# Mutating a minibinder against an Acetobacteraceae Hpt domain-containing protein

The target is an Hpt domain-containing protein from Acetobacteraceae.

Target sequence: MYDRSQGANSPVFQPGREPSAMPNDQAFLATRHGPVLAGLCADELRERHPRIQAAAAAGDFRGLQAEAHALRGVAANFGLGVLAEDLLALETAARQSDADRLRSLLGRLPDEVAKALTALGQNKP

Starting binder sequence: STRKGRQLRRRVEAFAATSGERGREALLAFKLFMANIRKNFSGPDADEAENTQLAIFEQLLDRWEQ

Predicted structure:
Amino acid sequence: MYDRSQGANSPVFQPGREPSAMPNDQAFLATRHGPVLAGLCADELRERHPRIQAAAAAGDFRGLQAEAHALRGVAANFGLGVLAEDLLALETAARQSDADRLRSLLGRLPDEVAKALTALGQNKP
Amino acid sequence: STRKGRQLRRRVEAFAATSGERGREALLAFKLFMANIRKNFSGPDADEAENTQLAIFEQLLDRWEQ
């Protein structure tokens, strides 16, 4: 998977970026410790995704909101823009008590987490 | 930066002083990690993101202080 960001790798003067996703360069991942940090992010995804599902099943929408909010920040920082958008939508649907939207988003979430885990591990040579 | 961020920076700097190339790379990774948070979040959101995500970097440091 190619790095799609030009802002960090190119001296282009642009005060803002296109708003369709949250793309960024994760320069810390290019360091010697990048693979370990990506693995720790993957561990967070594996641990917190089941918590989100369990909170939803228990009707714990406040807990769901909190877990989705925290994981969204981690996903965004590690360049997992699609997952971050899905977690924001999940947080919003929980806040609005929109059960049909929650069910739809929760149904998609395992696939999006799997894609994110693949992206975090694809850079093993 | 937050109080937790400044405390962890001091830990990383101490690690860098005692652990050679691995320590210097850890300090570089820390600086880039924190800069990435500030680039992508602003104001109170950046402070919250910093505090939430420091646990990940702290786990790395715990593994390498051995």

All structures and outcomes here are computed rather than measured, so real binding may differ.

1. The predicted affinity for Phe33→Val is compromised relative to the starting design, our first reference. Phe33, on the binder's second helix, rests against the target's Phe28 and Phe78, whereas the valine variant cannot be placed on the target with confidence. Valine is also hydrophobic, but is probably too short to reach these two rings.

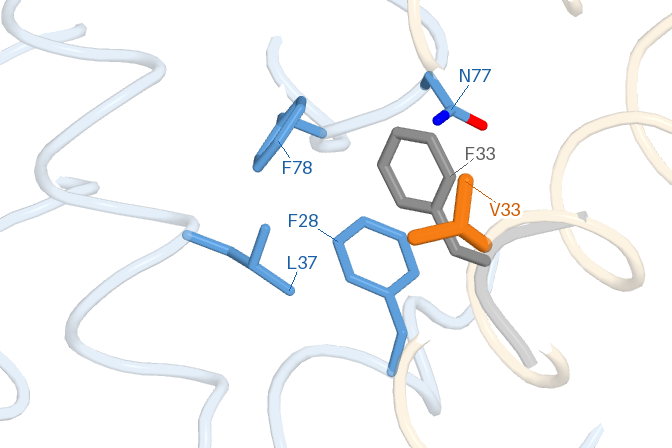
Phe33→Val overlaid on the reference pose, with the old side chain in gray, the new one in orange, and target Phe28, Leu37, Asn77 and Phe78 in blue. Only one of the repeated predictions is pictured each time, with dashes for its possible hydrogen bonds; the text follows the consensus of the predictions, so the two can differ.

2. Judged against the reference, Leu60→Lys confers diminished predicted binding. Leu60, on the binder's third helix, lies against target Val36 and Leu37, and with lysine no reliable binding arrangement emerges. The likely cost is bringing a charged group, which prefers water, onto a greasy patch.

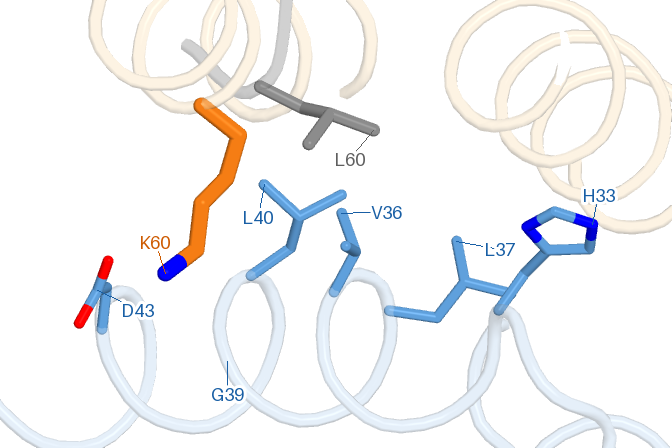
Leu60→Lys beside target His33, Val36, Leu37 and Leu40.

3. By the model's reckoning, the Asn36→Ser variant is a far stronger binder than the reference, and replaces it. On the second helix, asparagine touches target Phe28 and hydrogen-bonds to both the backbone and side chain of target Asn77. Serine keeps these interactions and adds a hydrogen bond to target Gln26, while binder Arg63 comes to touch target Val36. The hydroxyl may offer better bonding geometry among these polar groups.

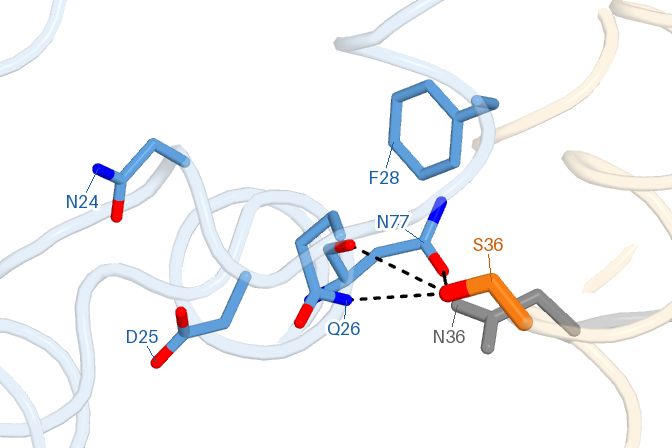
Asn36→Ser among target Asp25, Gln26, Phe28 and Asn77.

4. If the binder takes on Phe41→Met, its engagement with the target is expected to be severely impaired. Phe41, in a binder loop, touches target Pro11, Gly73 and Asn77, while methionine finds no lasting partner. The binder shifts, bringing its Thr52 against target Ala70 and its Gln53 against target Gly73, and parting its Arg63 from target Val36. The shift may matter more than the missing ring itself.

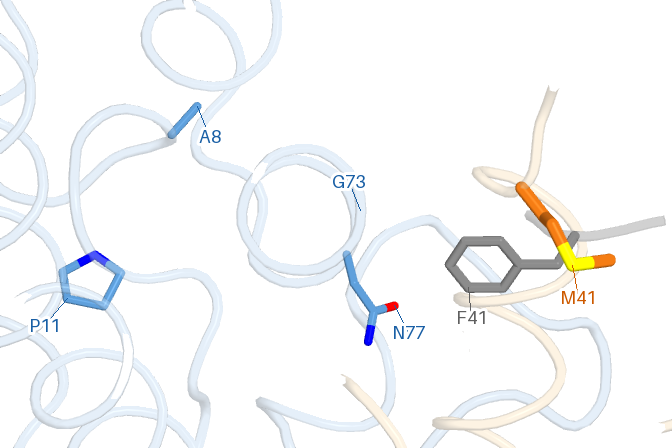
Phe41→Met with target Ala8, Pro11, Gly73 and Asn77.

5. The Ser42→Leu variant's modelled grip on the target is far looser than the reference's. This loop serine only grazes target Ala8 and Asn9. Leucine makes no consistent contact, and neighboring binder Phe41 loses touch with target Asn77. A bulky hydrophobic residue may disturb the loop, though these small contact changes hardly explain so large a drop.

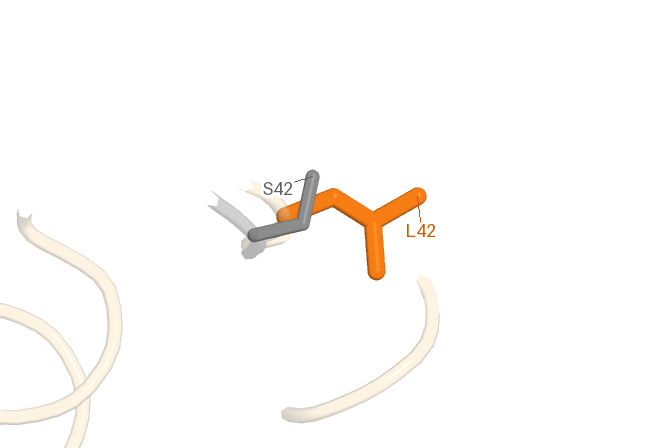
Ser42→Leu with the reference binder overlaid on the new pose and no target residue near enough to draw.

6. Predicted affinity improves with Trp64→Leu, and the mutation joins Ser36 in the reference. Both side chains, near the end of the third helix, lean on target His33. The gains appear elsewhere: binder Ser36 hydrogen-bonds to the backbone of target Asp25, and binder Lys39 rests against the same residue. Perhaps the smaller leucine lets the helices settle more comfortably while still covering the histidine.

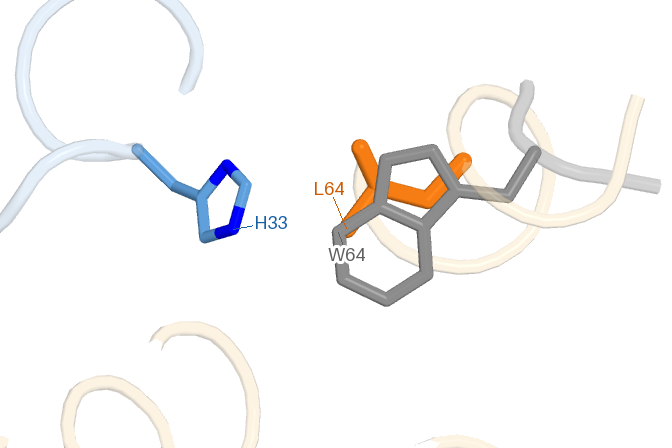
Trp64→Leu next to target His33.

7. Compared with the reference, Ser36→Arg confers essentially no change in predicted binding, so serine stays. In the reference, serine touches target Asp25 and Phe28 and hydrogen-bonds to the Asp25 backbone and to Asn77. Arginine lies along target Gln26, Phe28 and Asn77 and bonds to the backbones of Ala76 and Asn77. Binder Asn40 also gains a bond to the target's Ala76 backbone, while binder Lys39 leaves Asp25. This looks like an even trade, suggesting that hydrogen bonding matters more here than small size.

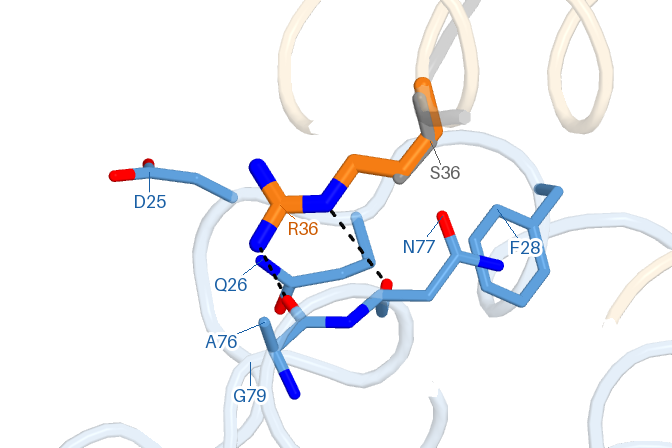
Ser36→Arg among target Asp25, Gln26, Phe28, Ala76 and Asn77.

8. The model rates the Ala26→Tyr variant a far weaker binder than the reference. Ala26, on the second helix, just brushes target His33, and with tyrosine the binder's placement becomes uncertain. There is probably no room for a ring. A residue that makes little contact can still matter by being small.

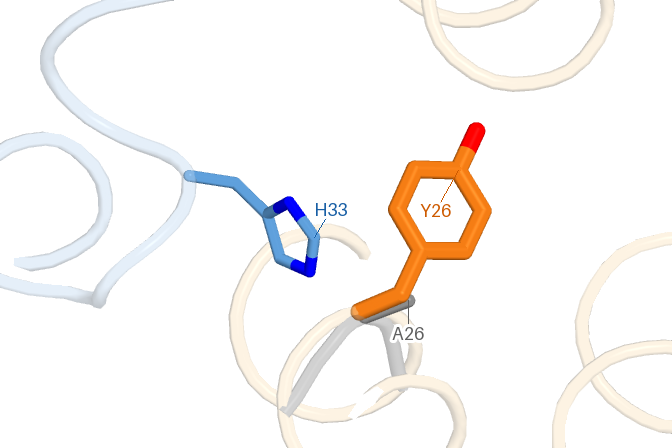
Ala26→Tyr next to target His33.

9. With Asn40→Tyr, the binder's engagement is predicted to be impaired. Asn40, on the second helix, hydrogen-bonds to target Asp25. Tyrosine instead lies against target Ala76 and Asn77 and bonds to the Ala76 backbone, while binder Ser36 loses its bond to the Asp25 backbone and binder Lys39 loses its contact with that residue. The ring's new interactions apparently do not repay what is given up.

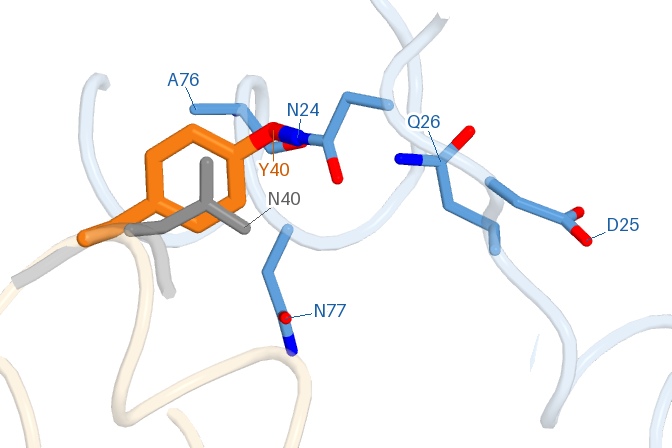
Asn40→Tyr with target Asp25, Gln26, Ala76 and Asn77.

10. The Phe41→Ala variant's computed grip is about as tight as before, and the reference is kept. The loop's contact with target Gly73 disappears, while binder Thr52 meets target Ala70 and binder Gln53 meets Gly73. The ring therefore seems dispensable in this design. Methionine made similar exchanges in round 4, on an earlier reference, and the contacts do not explain why it fared so much worse.

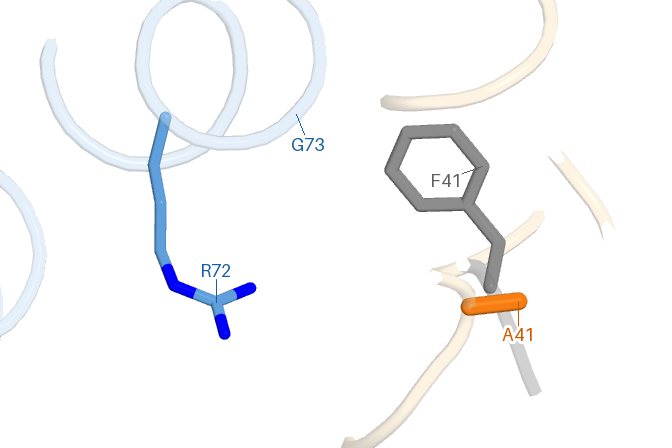
Phe41→Ala near target Arg72 and Gly73.

11. Modelled affinity for Phe33→Trp is badly compromised. Phenylalanine touches both Phe28 and Phe78 of the target, but tryptophan keeps only Phe28. Taken with valine in round 1, this suggests a site that selects for shape, where being hydrophobic or even aromatic is not enough.

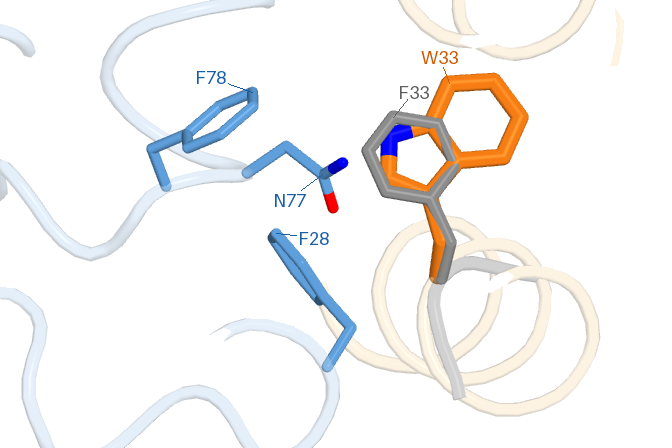
Phe33→Trp with the reference binder overlaid on the new pose, beside target Phe28, Asn77 and Phe78.

12. Set against the reference, Leu60→Asn confers greatly diminished predicted binding. Leucine here covers target His33, Val36 and Leu37, and the asparagine variant has no dependable docked structure. Both a charged and a neutral polar replacement have now done poorly, which points to the loss of hydrophobic packing as the shared cause.

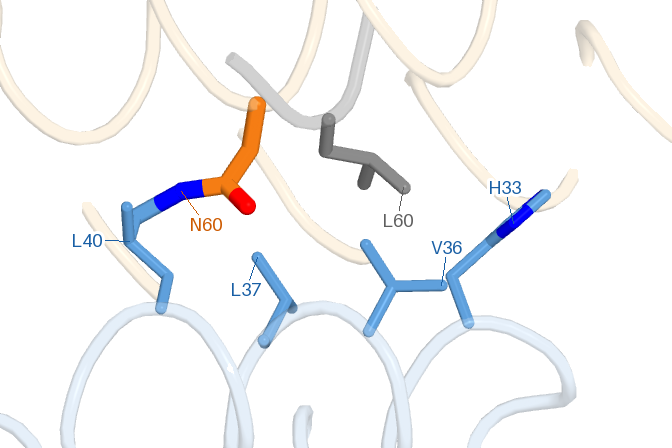
Leu60→Asn beside target His33, Val36, Leu37 and Leu40.

13. According to the model, the Ala49→Asp variant is a stronger binder, and it becomes the reference. Alanine, on the third helix, has no stable contact with the target. Aspartate hydrogen-bonds to target His69, and binder Asp45 comes to rest against the same histidine. A carboxylate is a good acceptor for a histidine NH, so the gain plausibly comes from giving an idle position a polar partner.

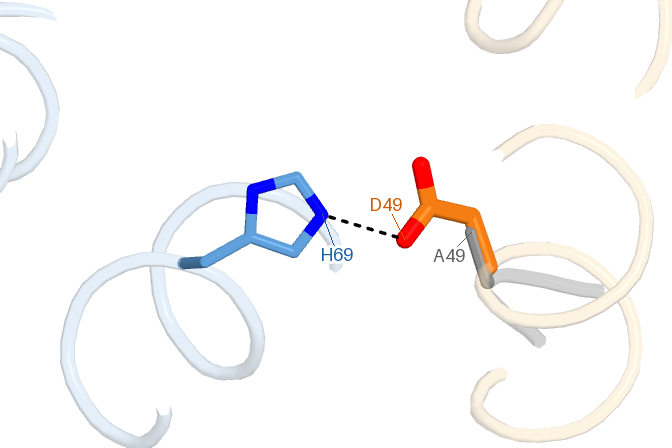
Ala49→Asp next to target His69.

14. If the binder takes on Ala29→Leu, its engagement is expected to suffer greatly. Ala29, on the second helix, sits against target Thr31, and the leucine variant yields no trustworthy complex. As at binder position 26, the helix probably runs too close to the target to admit a bulky side chain.

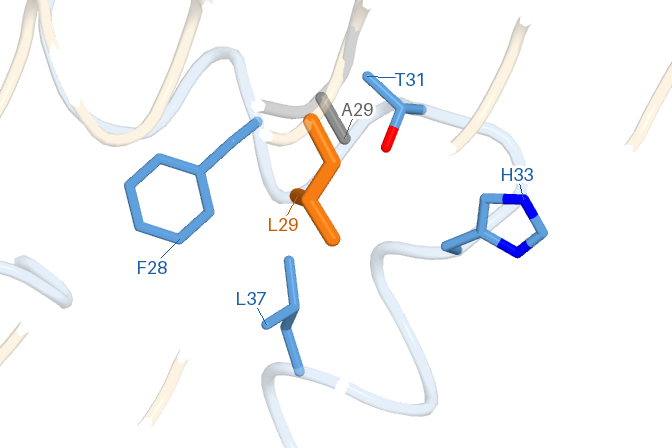
Ala29→Leu overlaid on the reference pose, with target Phe28, Thr31, His33 and Leu37.

15. The Thr52→Tyr variant's predicted grip is neither appreciably tighter nor looser, so threonine stays. On the third helix, threonine only skims target Arg48 and Val74. Tyrosine hydrogen-bonds to target Glu44 and Arg48 and presses against Glu44, Ala70 and Val74. More contacts need not mean a better design, and the cost of stripping water from charged groups may cancel the gain here.

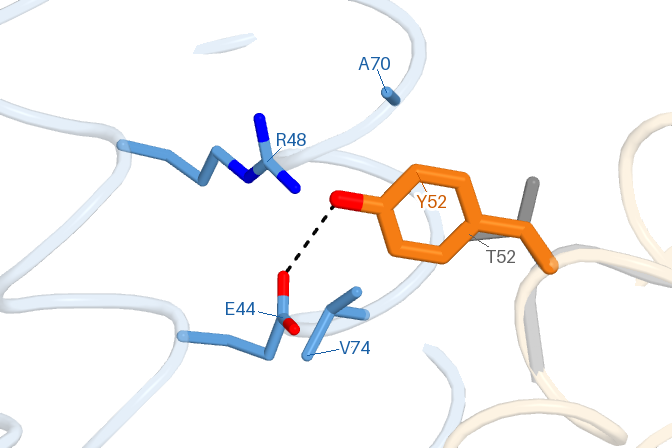
Thr52→Tyr among target Glu44, Arg48, Ala70 and Val74.

16. Computed affinity for Thr52→Glu is essentially unaltered, and the mutation is not kept. Glutamate trades threonine's glancing contacts for a faint one with target Ala70, and forms no salt bridge with target Arg48. Elsewhere, binder Arg22 approaches the like-charged target Arg32, and binder Asp45 leaves target His69. Position 52 appears to tolerate quite different side chains.

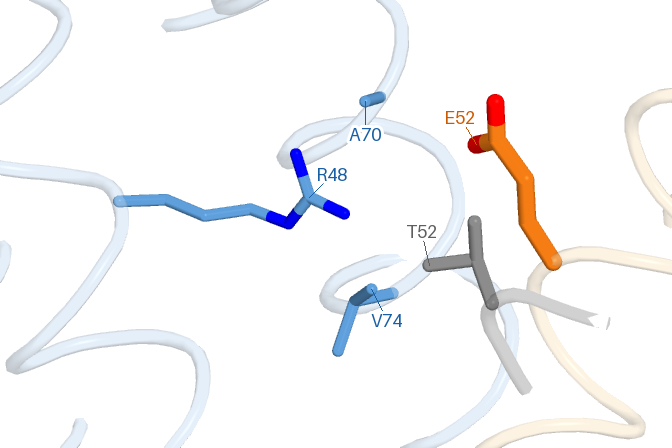
Thr52→Glu near target Arg48, Ala70 and Val74.

The best design overall is the reference from round 13, carrying Asn36→Ser, Trp64→Leu and Ala49→Asp. It is predicted to bind far better than the start, and its interface is modelled with confidence.

Final binder sequence: STRKGRQLRRRVEAFAATSGERGREALLAFKLFMASIRKNFSGPDADEDENTQLAIFEQLLDRLEQ

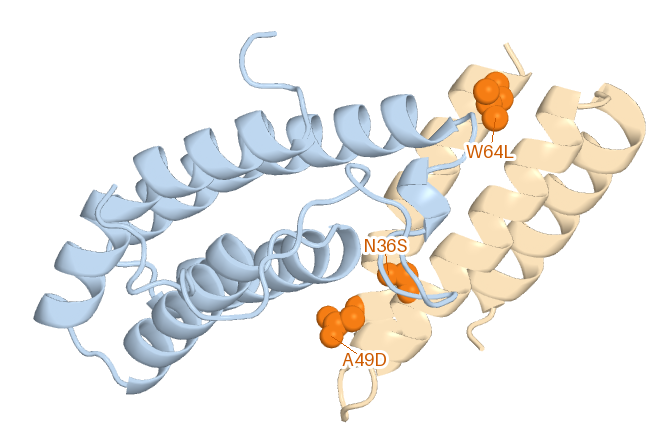
The whole final complex, with the target in pale blue, the binder in pale orange and the side chains that differ from the start as orange spheres.

The predictions favor a closely fitted hydrophobic core on the binder's second and third helices. They prefer phenylalanine at position 33, against target Phe28 and Phe78, and leucine at 60, against target His33, Val36 and Leu37. Alanine suits positions 26 and 29, and leucine does better than tryptophan at 64. Binder Leu28, Leu32, Ile56 and Phe57 extend the modelled packing, although no round tests them.

Around that core, the predictions favor well-placed polar groups: serine or arginine at binder position 36 to hydrogen-bond with target Asn77, aspartate at 49 for target His69, and asparagine over tyrosine at 40. The final model also has a hydrogen bond from binder Gln53 to target Asn77, and salt bridges from binder Lys39 and Arg63 to target Asp25 and Asp43 respectively, none probed directly. Binder position 52 accepts threonine, tyrosine or glutamate, and 41 accepts phenylalanine or alanine. The changes predicted to hurt, and so best avoided, include bulk at 26 or 29, valine or tryptophan at 33, polar or charged residues at 60, and methionine at 41 or leucine at 42 in the loop.